Mutating a minibinder against HypA

The starting design was a 70-residue minibinder that lay along a strand of its target and reached over a neighbouring helix. That target was the hydrogenase maturation factor HypA. All structures and outcomes described here were computed, not measured.

Target sequence: MHELPVTEKILETALAHAEQHGLSRIHSITLKIGELTDLEDRWLNHYFDYLSKDTIAAGAHLVVIRVPIVLKCNVCQTRCETTKEKMADEKCPHCGAEQRFSILSGREYFIEEMAAK

Starting binder sequence: DEDDKVVFRLFDEDGELLTAVFYNAKKKKVSVRSKKKLKNGGFVVKLEDGVYATVYSDEDGNLYAEIEEV

In silico complex, binder last:
């Protein structure tokens, strides 16, 4: 279950940000979540609520923003967005190359924004 | 700079922006604005895949960023 360790890392990072700014309460955390992570909002929220009890992040609102999968064609360097379902069969829109891609984005997760006091 | 991208924002309870981190991927340059002095070694932000910055302040409140590629 991938959501638990990811949520632990998000919470740890959020608490560190607040501490390093001398803040005492986190109200919201905005997350960028890559489509290749297979992380579900429902499980992220569930584990966050559980883990954040007794911390300054208790009750903080998670806002999840999805990051699309972006491929780079290794033949012509063209970038294209794809979905998890299409990725294996993707053809370069410029040169038509198949299965010659590097993944530029879609695997990451990070905190983009916080509100805290 | 028009190519600067905001990679992190921190707001207070009144909606006032306390800290913002900007990244210019062409110049490999990080800019930081903060209304607060940063404590205990600062904080880390992700700029792009495999690239991070540590943002910190000195005793006088001057802000610095160090970029690391992994």

The binder's first strand paired with the target through backbone hydrogen bonds, from Arg9 to target Glu112 and Met114, and from Phe11 to target Met114 and Ala116. Binder Phe8 rested on target His17, Glu112 and Met114, and binder Leu10 on target His21, Leu23 and Met114. Salt bridges joined binder Arg9 and Glu13 to target Glu113 and Lys117, respectively. At the helix, the binder loop containing Lys36, Leu38, Lys39 and Gly42 gathered around target Gln20 and His21, while Phe43, on the binder's fourth strand, lay against target His17 and His21.

Candidate 1. In a word, the prediction for p.Lys39Pro was worse. In the binder loop, Lys39 had made a backbone hydrogen bond with target Gln20 and touched target Gly22. The mutant could not be placed reliably on the target. Proline lacks an amide hydrogen and restricts the backbone, either of which could have disturbed the loop.

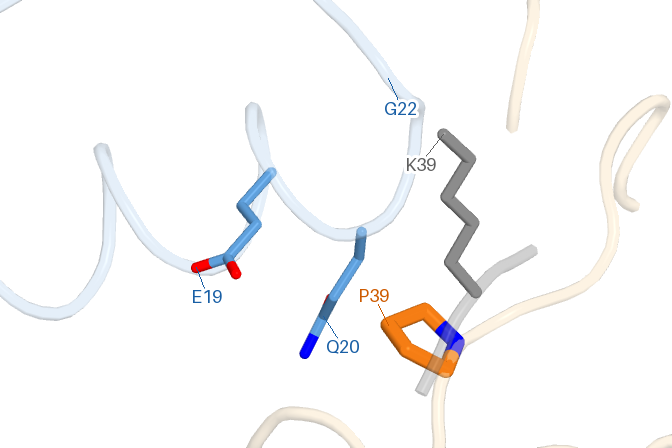
The p.Lys39Pro site near target Glu19, Gln20 and Gly22, with the old side chain gray, the new one orange and target residues blue. Each close-up shows one of several predicted models, with close polar atoms joined by dashes; the text follows the consensus of the predictions, so the two can differ.

Candidate 2. The p.Arg9Phe + p.Gly42Thr variant was assessed, and the predicted verdict was strongly detrimental. No dependable model of the complex emerged. Phenylalanine could not reproduce the first strand's salt bridge to target Glu113, and threonine may have strained the loop where the glycine backbone had bonded to target Gln20. The two effects could not be separated.

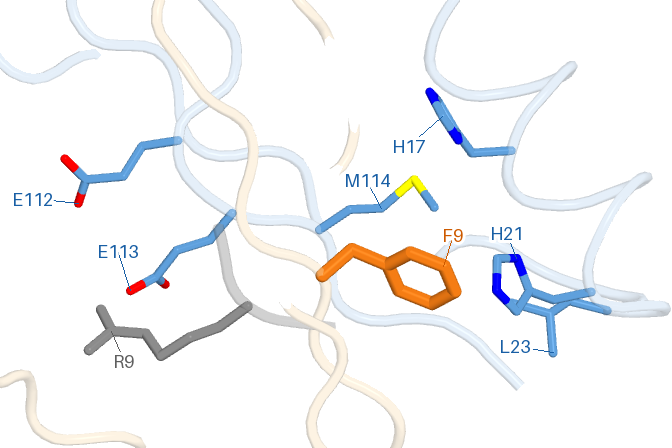
The p.Arg9Phe site, with target Glu112, Glu113 and Met114 among the residues drawn.

Candidate 3. As modelled, p.Lys39Tyr made little difference to binding. Tyrosine kept the backbone bond with target Gln20 and added contact with target His21, while contacts elsewhere were both gained and lost. Together with the proline result, this suggested that the backbone mattered more here than the lysine side chain. The starting design was retained.

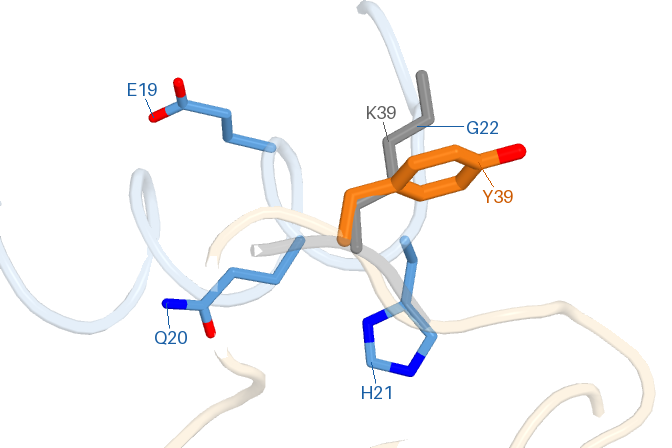
The p.Lys39Tyr site beside target Glu19, Gln20, His21 and Gly22.

Candidate 4. When p.Leu18Ile + p.Leu38Phe was compared with the best design so far, the computed outcome was positive for binding. On the binder's second strand, Ile18 only grazed target Leu23, on which leucine had rested. In the loop, Phe38 kept the contact with target His21, perhaps with the advantage of ring meeting ring. Binder Asp49 no longer sat near the like charge of target Glu108, although binder Glu13 lost its salt bridge. Neither mutation could be credited alone, and both were carried forward.

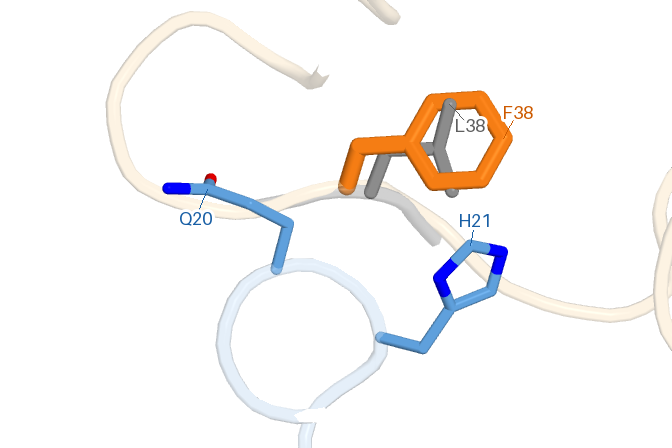
The p.Leu38Phe site with target Gln20 and His21.

Candidate 5. The one-word summary of p.Gly41Gln, as predicted, was worse. Neither residue at this binder loop position held a steady contact with the target, and binder Glu13 even regained its salt bridge, so the contacts did not explain the loss. Glycine may have allowed a turn less accessible to glutamine.

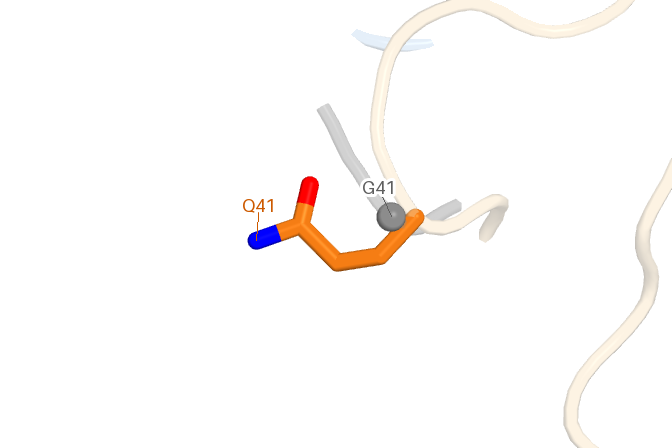
The p.Gly41Gln site, with no target residue near enough to be drawn.

Candidate 6. For the p.Val7Arg variant, the computed verdict was beneficial. Valine, on the binder's first strand, had only brushed target Phe110, Ile111 and Glu112, whereas arginine settled against Phe110. Its greater reach and flat, positively charged end probably suited the aromatic ring. This mutation joined the best design so far.

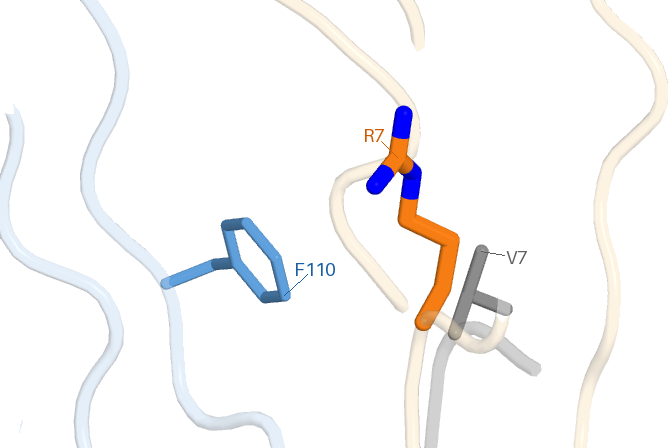
The p.Val7Arg site with target Phe110.

Candidate 7. Judged by the prediction, p.Phe43Val was a loss for binding. On the binder's fourth strand, phenylalanine had by now been touching target His17, Gln20 and His21, and valine reached only the first two. A short, branched side chain probably filled the space beside the helix less well.

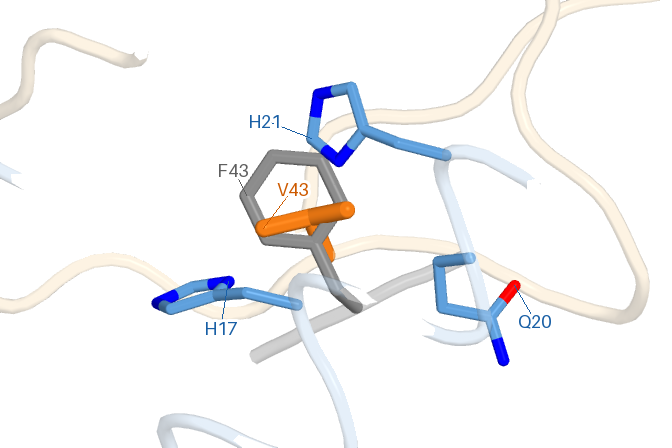
The p.Phe43Val site facing target His17, Gln20 and His21.

Candidate 8. Computed against the best design so far, p.Phe43Met came out positive for binding. Like valine, methionine touched only target His17 and Gln20, so direct contact with His21 was evidently dispensable here. Its flexible chain may have let the neighbours settle differently: binder Ile18 now leaned on target His21, and the backbone of binder Lys37 hydrogen-bonded to the same residue. Binder Lys39 exchanged its bond to the target backbone at Gln20 for one at Glu19. The mutation was kept.

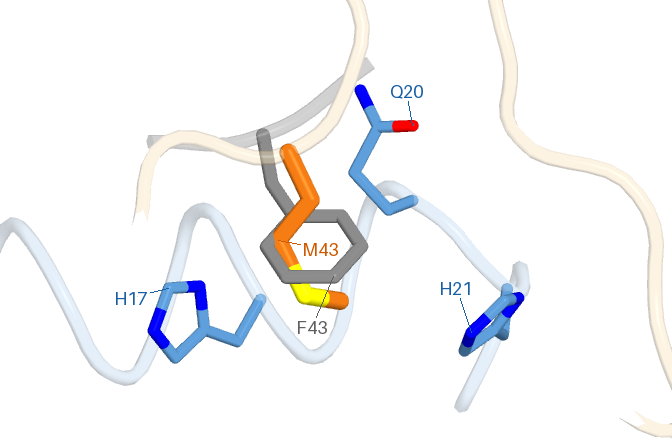
The p.Phe43Met site facing target His17, Gln20 and His21.

Candidate 9. Put briefly, p.Leu10Gln was predicted to be far worse. Leucine, on the binder's first strand, had nestled among target His21, Leu23 and Met114, and with glutamine no trustworthy arrangement of the complex was found. Burying a polar amide in this largely hydrophobic patch was probably costly.

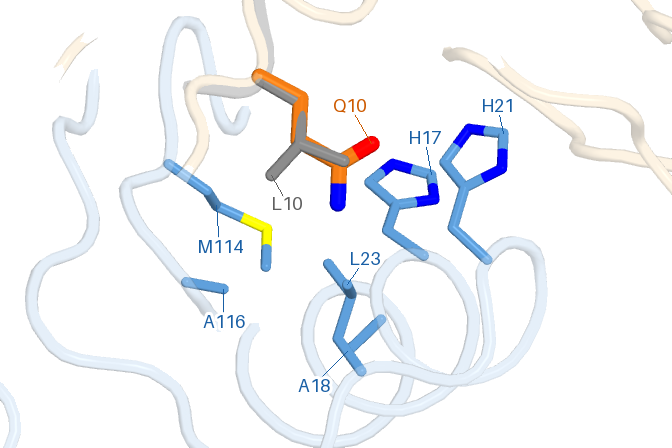
The p.Leu10Gln variant laid onto the earlier design's pose, near target residues including His21, Leu23 and Met114.

Candidate 10. Evaluation of p.Asp12Tyr + p.Met43Val returned a predicted verdict of strongly detrimental. The binder's placement became uncertain, leaving no new contacts to interpret. Its loop residue Asp12 had scarcely reached target Ala116, whereas Met43 had rested on target His17 and Gln20. Valine had already fared poorly at position 43, but the share due to tyrosine remained unknown.

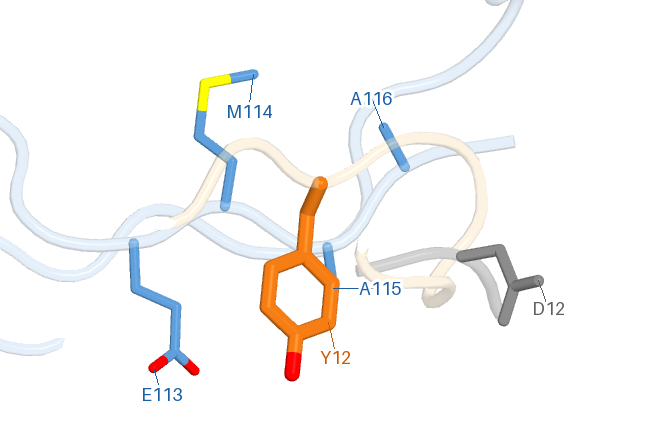
The p.Asp12Tyr site, with the variant laid onto the earlier design's pose, near target Glu113, Met114, Ala115 and Ala116.

Candidate 11. As modelled, p.Lys39Tyr + p.Met43Phe was a large loss for binding. Both new rings touched target His21, but binder Ile18, Lys36 and Lys37 lost their contacts with it, and the bond from position 39 to target Glu19 disappeared. Restoring phenylalanine undid an earlier gain. Tyrosine had been neutral in the starting design, although that tolerance need not have carried over to these altered surroundings.

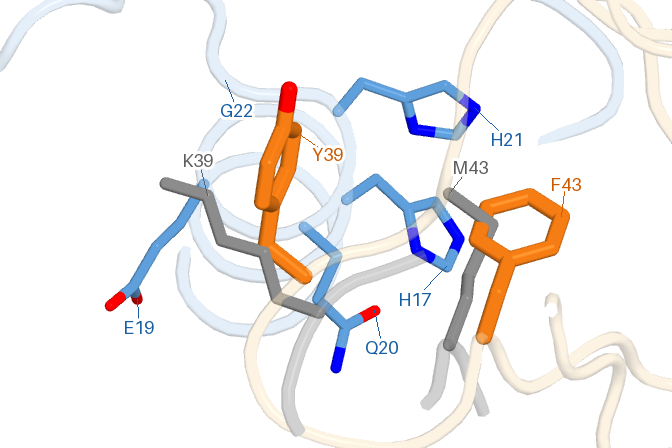
The p.Lys39Tyr + p.Met43Phe sites with target His17, Glu19, Gln20, His21 and Gly22.

Candidate 12. Set against the best design so far, p.Phe8Ile gave a computed outcome that was strongly negative for binding. On the binder's first strand, phenylalanine had spanned target His17, Ile111 and Met114. Isoleucine lost Met114 and met target Glu112 and Glu113 instead, while binder Lys46 left target Phe110. The larger ring probably fitted better between the target's helix and strand.

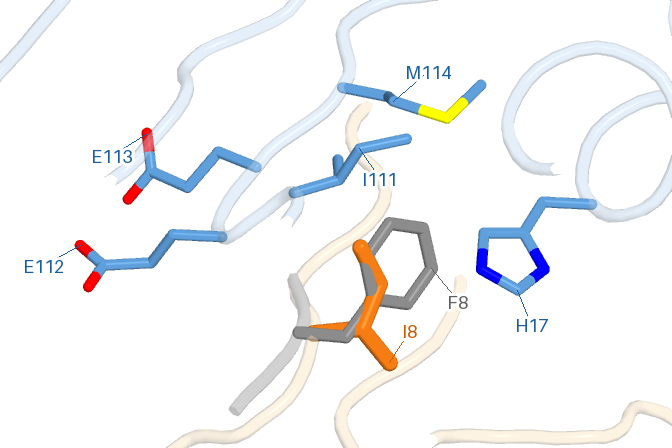
The p.Phe8Ile site with target His17, Ile111, Glu112, Glu113 and Met114.

Candidate 13. In short, the prediction for p.Met43Asn was far worse. Asparagine still touched target Gln20 but replaced the packing against target His17 with a hydrogen bond. Binder Ile18, Lys36 and Lys37 also lost their hold on target His21. The new polar bond apparently did not repay the loss of methionine's nonpolar surface.

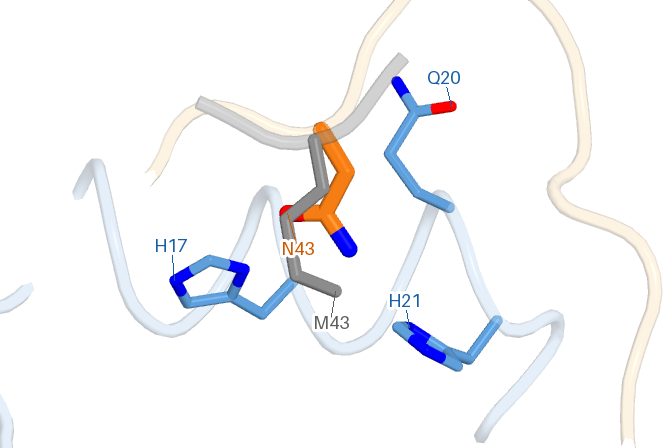
The p.Met43Asn site beside target His17, Gln20 and His21.

Candidate 14. The p.Met43Phe + p.Val44Arg variant received a computed verdict of detrimental. Binder position 44, also on the fourth strand, only skimmed target His17 with either side chain. Phenylalanine regained target His21, but the contacts that binder Ile18, Lys37 and Lys39 had acquired alongside methionine vanished. This was consistent with reversing candidate 8, though arginine's own effect was not isolated.

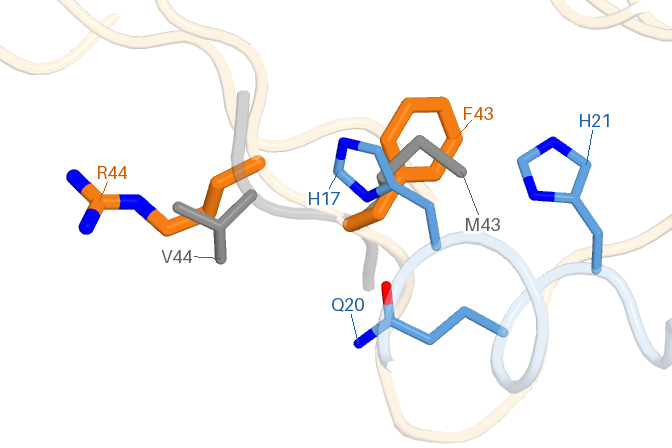
The p.Met43Phe + p.Val44Arg sites with target His17, Gln20 and His21.

Candidate 15. By prediction, p.Arg9Met amounted to a large loss for binding. Methionine preserved the backbone pairing with target Glu112 and Met114 but could not form the salt bridge to target Glu113. Contacts with target Glu19 and His21 also shifted. Strand pairing alone therefore seemed insufficient at this binder position.

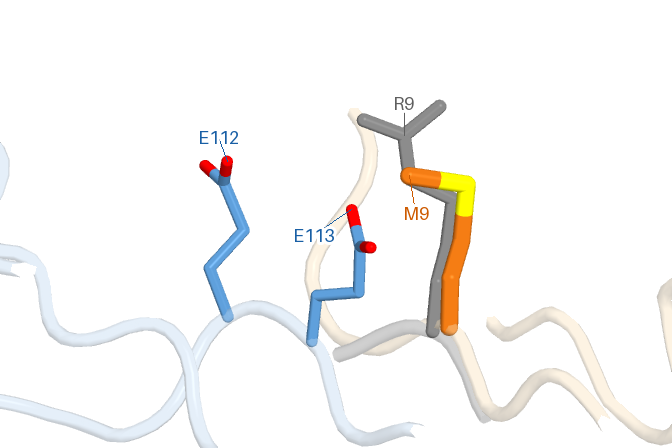
The p.Arg9Met site opposite target Glu112 and Glu113.

Candidate 16. Compared with the best design so far, p.Met43Ser was computed to be strongly negative for binding. Serine hydrogen-bonded to target His17 and Gln20, where methionine had packed, and binder Ile18 and Lys37 again parted from target His21. As with asparagine, a small polar group appeared a poor substitute for a long nonpolar one.

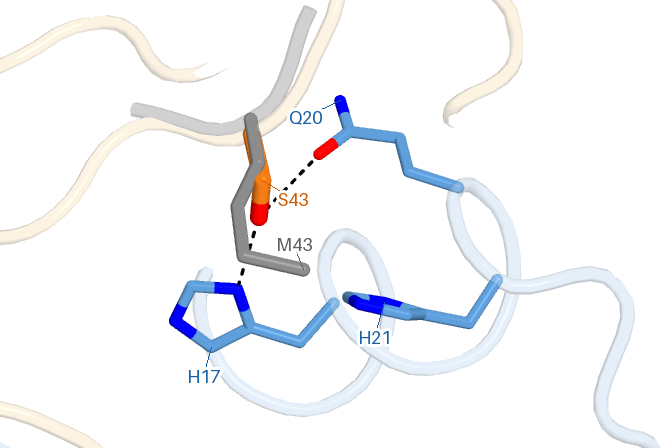
The p.Met43Ser site beside target His17, Gln20 and His21.

Candidate 17. Summed up, the predicted result of p.Arg9Val was far worse. Valine generally suits strands, and the backbone bonds to target Glu112 and Met114 survived. The salt bridge to target Glu113 was lost, however, along with several contacts at the helix. Similar results from two differently shaped, uncharged side chains pointed to the importance of arginine's charge.

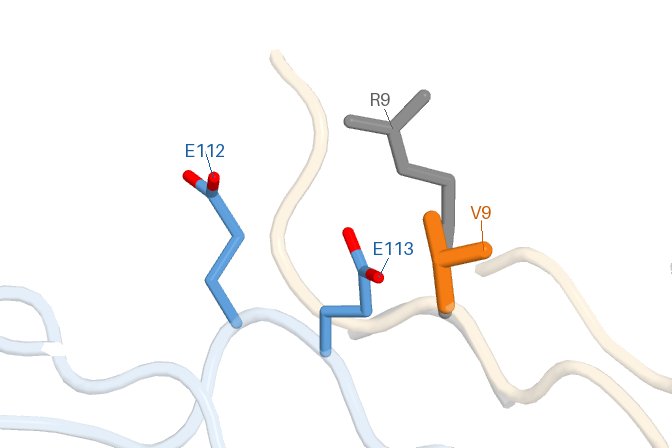
The p.Arg9Val site opposite target Glu112 and Glu113.

The best design overall was candidate 8, which carried p.Val7Arg + p.Leu18Ile + p.Leu38Phe + p.Phe43Met. It was predicted to bind far better than the starting design, and its interface was modelled with confidence.

Final binder sequence: DEDDKVRFRLFDEDGELITAVFYNAKKKKVSVRSKKKFKNGGMVVKLEDGVYATVYSDEDGNLYAEIEEV

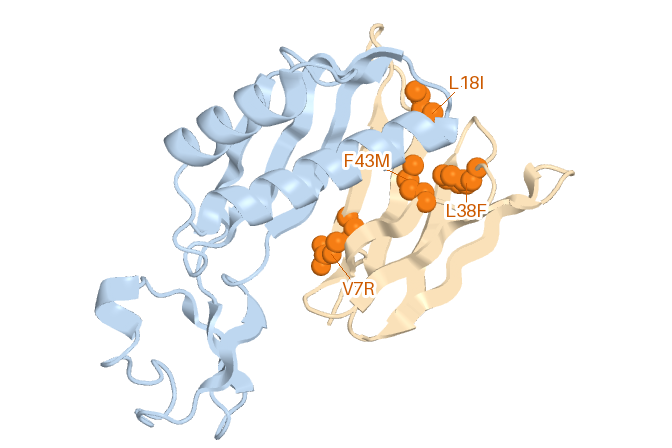
The whole final complex, with the target pale blue, the binder pale orange and the side chains that differ from the start as orange spheres.

The predictions favored a binder whose first strand paired with the target from Glu112 to Ala116, through the backbones of binder Arg9 and Phe11. Along that strand, they favored arginine at position 7 to reach target Phe110, an aromatic ring at 8 between helix and strand, arginine at 9 opposite target Glu113, and hydrophobic leucine at 10 against target His21, Leu23 and Met114. At the helix, they preferred long, flexible, nonpolar methionine at binder position 43, with binder Ile18 and Phe38, tested only as a pair, beside target His21. The binder changes to avoid, on these predictions, were a smaller branched residue at 8, loss of charge at 9, a polar residue at 10, proline at 39, glutamine in place of Gly41, and short or polar side chains at 43, even those that added hydrogen bonds.